# A nanobody against thiamine biosynthesis protein S

The target is thiamine biosynthesis protein S from Gelidiales.

Target sequence: MDFIYNTIILNGKPLNCSAETSLYDLLVYYQFDLNSIIIEYNQSIVSTDKLSNIILKSEDTIEVITIVGGG

Starting nanobody, numbered sequentially along the chain: QVQLQESGGGLEQPGGSLRLSCATSGVGGGININGWYRQAPGKQRELVATFLSGAENRYADFVEGRFTISRDNAKNTVYLQMNGLRPEDTAVYYCHAFDLDIEEGVLTSYWGQGTQVTVSS

Co-folded model of the target and the binder:
């Protein structure tokens, strides 16, 4: 059976995305403020300027942590 | 099925301008996230600009204020106004859309065929 999509985990929730989906696309779709977050991609911290170069694969895990500085 | 059609590429002189267009058609229109990417020979495809419905548009650092992305919602068309063109802007420019495919439940990228932009040296 050919894979037609990738299943990734974002903050513990499984999501399906097409091939060639970047981490940038995913985070922008969910309206994360890229200036206010720390991103852990497969247990490594990644910088926001690299997001569009990271192409998601099945079983990738993404943890997004909001930088809390006050309301 | 969502389809993207680019136009407006061509040959220009340094400092010149071009306006790229990307018309969206197909079942399930109304895409909220559109973008432009480019790919020069021998290089990786790179993000140029993102149009965000209801939010501030985003641009790659190399744009340096020279390009503007916009959308005409009535025509389902996204534009990239390119001013101050440089030889290093020479590339194939691809329109991109990203949205949830409701029938499949999959966040999906849609790509156009590309339009060539050439800036003479």
């Amino acid at each position: 059976m050919d894979f037609i999509y990738n299943t990734i985990i974002l903050n513990g929730k499984p999501l399906n995305c097409s091939a060639e989906t970047s981490l940038y696309d995913l985070l922008v779709y969910y309206q994360f403020d890229l200036n206010s977050i720390i991103i852990e991609y497969n247990q490594s911290i990644v910088s926001t300027d690299k997001l569009s170069n990271i192409i998601l694969k099945s079983e990738d895990t993404i943890e997004v942590i909001t930088i809390v500085g006050g309301g | 099925q969502v389809q993207l059609q680019e136009s407006g590429g061509g040959l220009e002189q340094p400092g010149g301008s071009l306006r790229l267009s990307c018309a969206t058609s197909g079942v399930g229109g109304g895409i909220n996230i559109n973008g432009w990417y480019r790919q020069a020979p021998g290089k990786q495809r790179e993000l140029v600009a993102t149009f965000l419905s209801g939010a501030e548009n985003r641009y790659a650092d190399f744009v340096e204020g020279r390009f503007t992305i916009s959308r005409d919602n009535a025509k389902n068309t996204v534009y990239l106004q390119m001013n101050g063109l440089r030889p290093e802007d020479t590339a194939v420019y691809y329109c991109h859309a990203f949205d949830l495919d409701i029938e499949e439940g999959v966040l999906t990228s849609y790509w156009g065929q590309g339009t060539q932009v050439t800036v003479s040296s």

All structures and changes in binding described here come from prediction, not measurement.

1. The swaps I33F, G105D, V106I and L107M lower predicted affinity. In CDR3, Asp105 gains a salt bridge to target Lys13 and Met107 reaches target Leu15 and Leu26, while Phe33 in CDR1 adds target Asp25. However, Ile106 loses target Asn16 and Cys17, Met107 loses target Tyr29, and binder Thr50 gives up its hydrogen bond to target Tyr24. These losses may outweigh the gains.

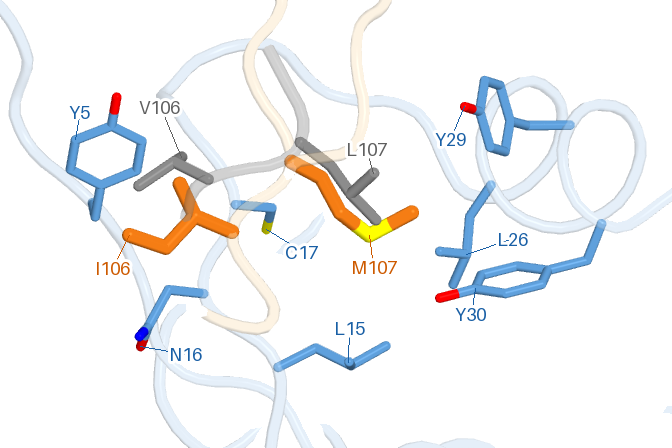
L107M and V106I near target Tyr5, Cys17 and Tyr30, with old side chains gray, new ones orange and target residues blue. Dashes in these pictures mark polar contacts in a single prediction; a bond that most other predictions lack is treated as absent in the text.

2. With L100F and S109A in CDR3, the predicted effect is positive, and this variant becomes the parent sequence. Phe100 only grazes target Tyr29, as leucine did. Residue 109 bonds to target Ser18 through its backbone, so alanine serves as well as serine. Binder His96 gains a hydrogen bond to target Asp25, which may help, although Arg58 loses target Tyr24.

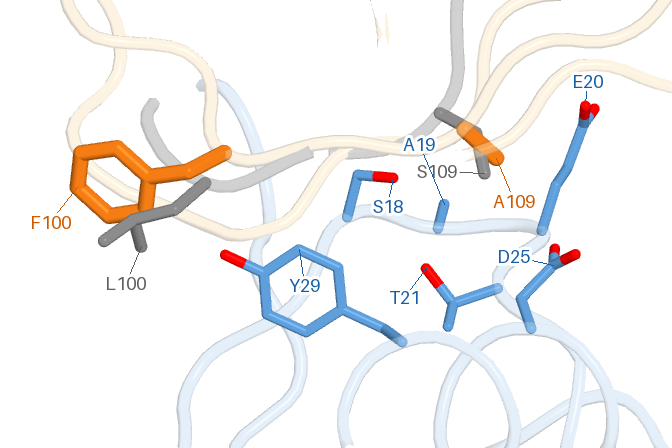
S109A and L100F, with target Ser18, Thr21 and Tyr29.

3. F98Y and D99R have a strongly negative predicted effect, leaving no reliable model of the complex. The parent's Phe98 lies against target Thr21, Asp25 and Tyr29, where an added hydroxyl may not fit. Asp99 hardly meets the target, but reversing its charge could disturb CDR3.

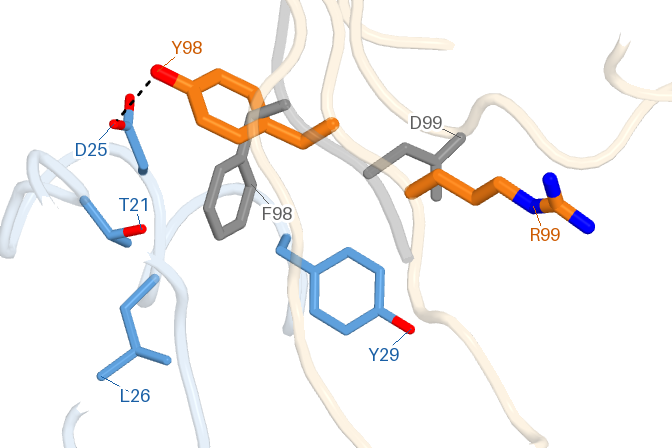
F98Y and D99R beside target Thr21, Asp25 and Tyr29.

4. Predicted affinity is much lower with L52V and L107T, and the binding mode becomes uncertain. Both swaps shorten a leucine: Leu52 in CDR2 covers target Val28, and Leu107 sits among target Cys17, Tyr29 and Tyr30. Threonine, short and polar, probably fills that hydrophobic site poorly.

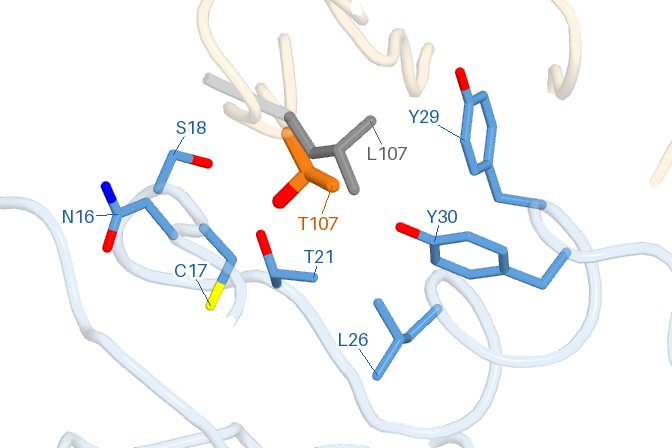
L107T among target Cys17, Tyr29 and Tyr30.

5. Combining D99W, F100Y, L107V and T108R gives a strongly negative predicted effect, with no dependable placement on the target. Valine is nonpolar but may lack the reach of Leu107. Yet the variant also adds bulk near target Tyr29 and puts a long, charged side chain by target Ser18, so the cause is unresolved.

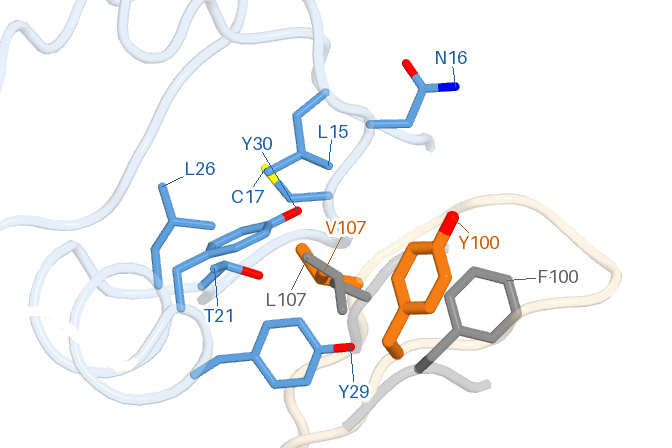
L107V and F100Y, with target Cys17, Tyr29 and Tyr30.

6. For N32E, L52F, R58L and D99G, predicted affinity is lower. Glu32 picks up target Tyr29, and Phe52 keeps target Val28. In CDR2, though, Leu58 loses arginine's contact with target Leu34 and only brushes target Tyr24, perhaps because it is shorter. Binder Trp111 also loses a hydrogen bond to target Glu20.

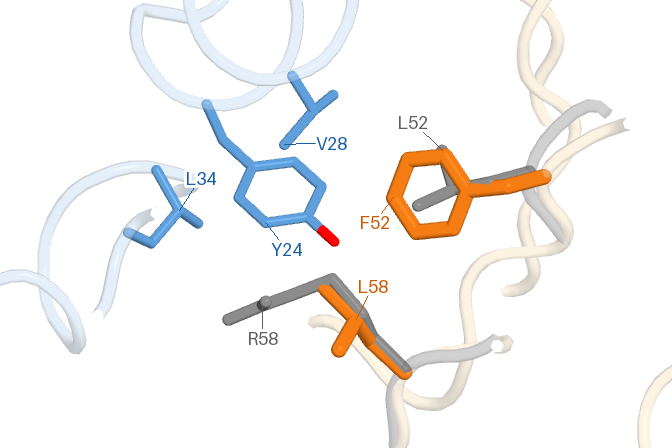
R58L and L52F beside target Tyr24, Val28 and Leu34.

7. The predicted effect of R58K, F100L, E104Y and A109E is strongly negative. No trustworthy complex emerges, so only the old contacts guide us. Leu100 was tolerated at the start, and Glu104 merely skims target Phe3. Likelier causes are losing Arg58 beside target Leu34, or placing glutamate where the binder backbone meets target Ser18, near the acidic Glu20.

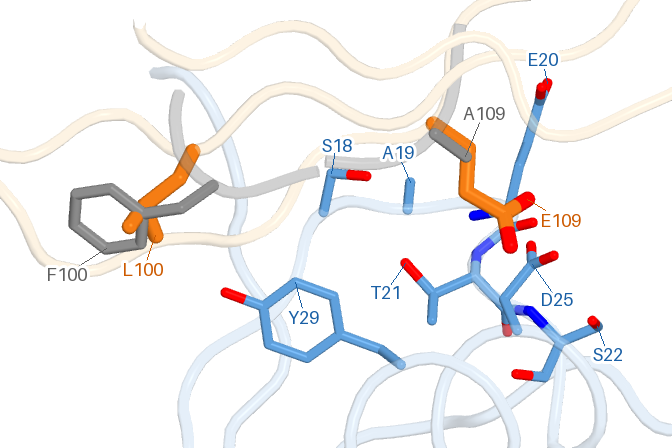
A109E and F100L laid onto the parent's pose, near target Ser18, Glu20 and Tyr29.

8. E104N with A109N also gives much lower predicted affinity and no convincing complex. Since Glu104 makes so little contact, I suspect position 109, where anything much larger than serine may crowd the backbone bond to target Ser18. Position 104 changes in both variants that enlarge 109, however, so this remains an inference.

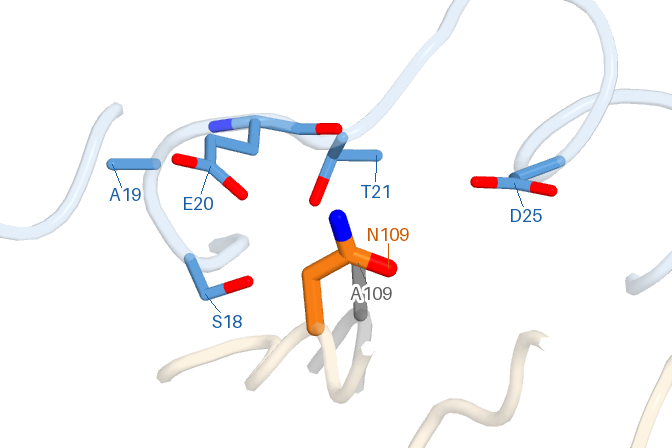
A109N laid onto the parent's pose, beside target Ser18, Glu20 and Thr21.

9. L52I, I102D, G105E and T108V raise predicted affinity, and all pass into the parent sequence. Ile52 keeps target Val28, Asp102 stays clear of the target, and Glu105 lightly touches target Asn16. Val108 holds threonine's place against target Ser18, and its branched shape suits the extended backbone along this target strand. Binder Phe98 gains target Leu26, but these modest changes single out no swap.

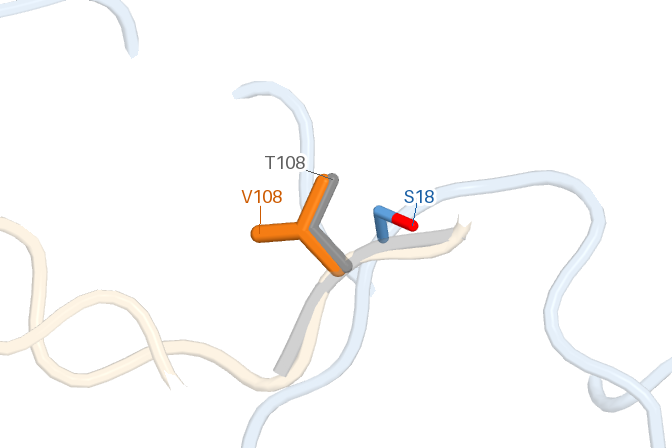
T108V next to target Ser18.

10. N32T, I33S, V106L and L107F leave predicted affinity essentially unchanged, so the parent sequence stays. Phe107 retains the backbone bonds to target Asn16 and Ser18 and extends to Leu15 and Leu26, while Leu106 adds target Ser18. Thr32 keeps target Tyr29, but Ser33 loses both Val28 and Tyr29. Gains in CDR3 may offset that loss in CDR1.

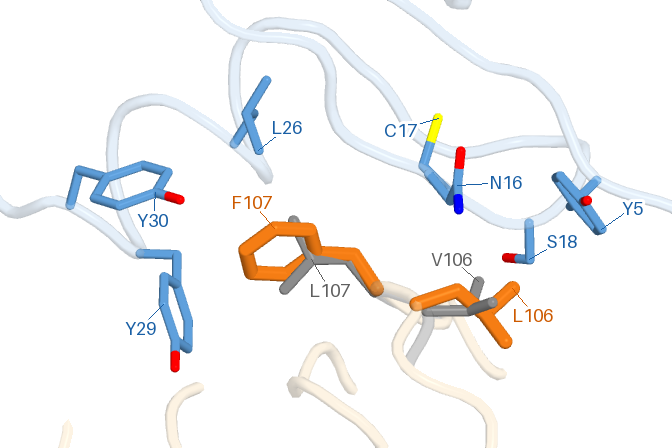
L107F and V106L, with target Tyr5, Cys17, Leu26 and Tyr30.

11. With F98M and V106I, predicted affinity is far lower. Of phenylalanine's contacts with target Thr21, Asp25, Leu26 and Tyr29, the flexible Met98 keeps only Asp25. Binder Asn32 loses target Tyr29, and Leu107 loses target Tyr30. Ile106 adds target Phe3 and Ser18, so a wider footprint there does not ensure a better prediction.

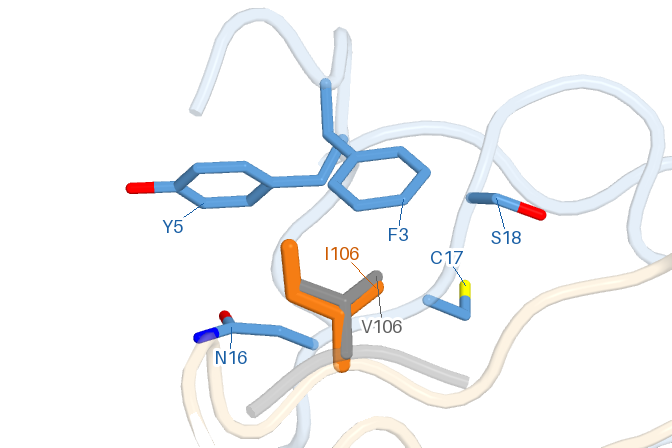
V106I beside target Phe3, Tyr5 and Asn16 to Ser18.

12. I33R, E104R, E105T and L107Q have a strongly negative predicted effect, and the nanobody finds no credible position. Residues 104 and 105 contribute little contact in the parent. The larger cost probably comes from putting polar groups on hydrophobic surfaces: Arg33 by target Val28 and Tyr29, and Gln107 by target Cys17, Tyr29 and Tyr30.

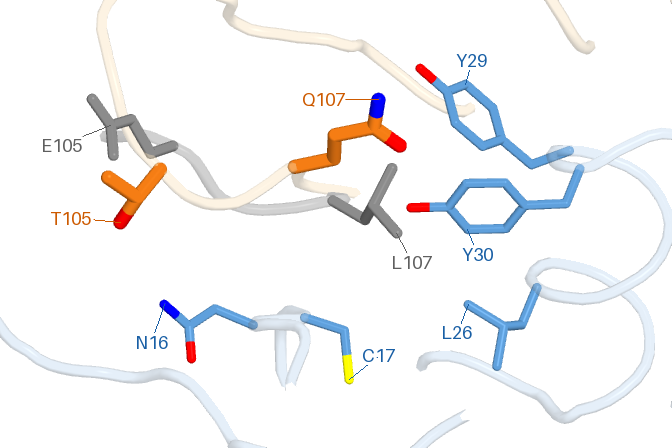
L107Q and E105T laid onto the parent's pose, near target Asn16, Cys17 and Tyr30.

13. Predicted affinity falls steeply with I52F and V108L. Phe52 still meets target Val28, but Leu108 has only a glancing contact with target Ser18, and binder Asn32 loses target Tyr29. Valine's compact shape may fit the strand better, though Phe52 also featured in variant 6 and could share the cost.

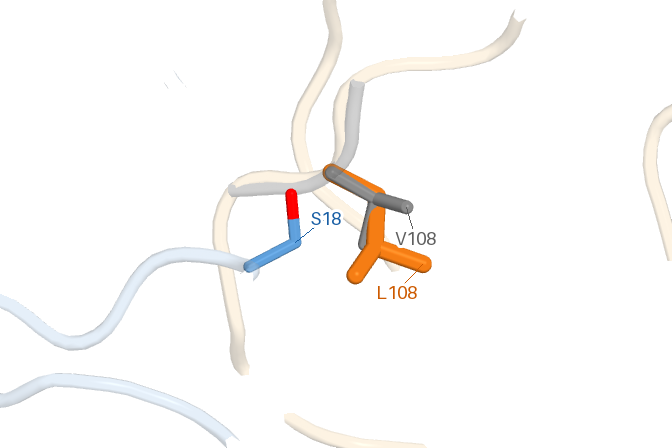
V108L next to target Ser18.

14. For V106P and V108D, the predicted effect is strongly negative. Asp108 gains a hydrogen bond to target Tyr5, but Pro106 loses target Cys17, binder Leu107 loses target Tyr30, and Phe98 loses target Leu26. Both proline and aspartate are poor strand formers, so they plausibly distort the stretch of CDR3 that pairs with the target.

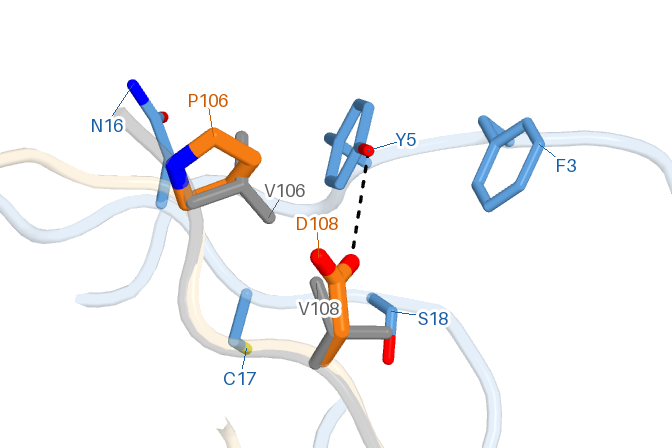
V106P and V108D, with target Tyr5, Cys17 and Ser18.

15. I33V and F98P give higher predicted affinity and are carried into the parent sequence. Both touch less: Val33 keeps only target Val28, and Pro98 only target Asp25. Meanwhile binder Arg58, His96 and Phe100 settle against target Tyr24, Asp25 and Tyr29, respectively. Contacts alone do not explain the gain, since Met98 gave a similar pattern. Proline may stiffen CDR3 in a useful shape, but its effect cannot be separated from that of Val33.

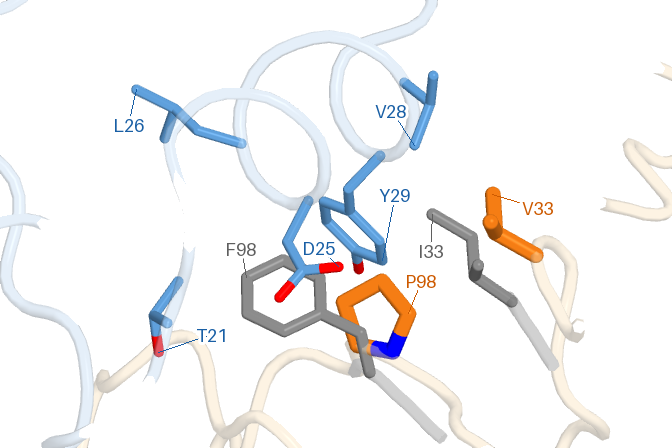
F98P and I33V beside target Asp25, Val28 and Tyr29.

16. R58K, D99G, V106I and V108T make predicted affinity much lower. Lys58 only skims target Tyr24 and Leu34, where arginine made firm contact. Thr108 forms a hydrogen bond to target Ser18 but loses Phe3, and target Thr21 shifts from binder Ala109 to Leu107. Ile106 matches valine's contacts, while Gly99 may loosen the loop.

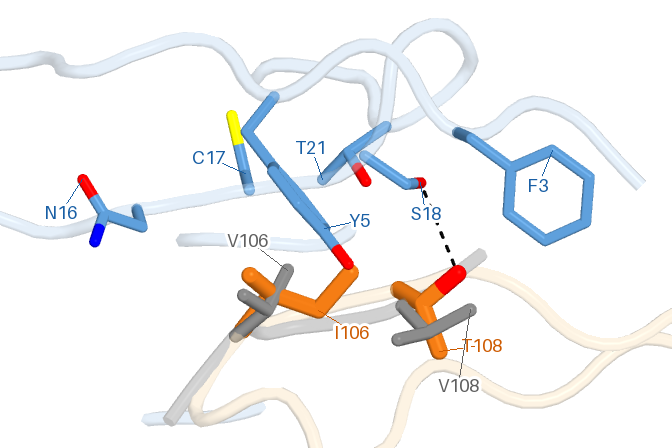
V106I and V108T, with target Phe3, Tyr5, Ser18 and Thr21.

Variant 15 is the best overall, with a confidently modelled interface and much higher predicted affinity than the start. It carries I33V, L52I, F98P, L100F, I102D, G105E, T108V and S109A.

Final sequence: QVQLQESGGGLEQPGGSLRLSCATSGVGGGINVNGWYRQAPGKQRELVATFISGAENRYADFVEGRFTISRDNAKNTVYLQMNGLRPEDTAVYYCHAPDFDDEEEVLVAYWGQGTQVTVSS

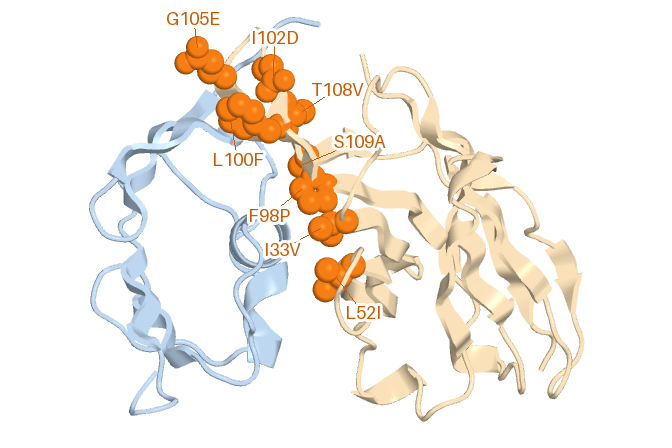
The final complex, with the target pale blue, the binder pale orange and side chains that differ from the start as orange spheres.

The predictions favor a binder that pairs CDR3 with the target strand at Asn16 to Ser18, using the backbone of residues 107 and 109. Binder position 107 appears to need a large hydrophobic side chain facing target Cys17, Leu26 and Tyr29: leucine is retained, and phenylalanine seems tolerated. Around it, the favored residues are valine at 106, against target Tyr5, valine at 108, against target Phe3 and Ser18, and a small alanine at 109.

On the target helix, the predictions favor aliphatic residues at binder positions 33 and 52 over Val28, with framework Leu47 and CDR2 Thr50 and Arg58 around Tyr24. Binder His96 and Pro98 meet target Asp25, and Phe100 meets target Tyr29.

Because swaps always came in groups, the cautions are inferred. The predictions disfavor short or polar residues at 107, larger ones at 109, proline or isoleucine at 106, phenylalanine at 52, and replacing Arg58 or Asp99. An added salt bridge or hydrogen bond does not by itself ensure higher predicted affinity.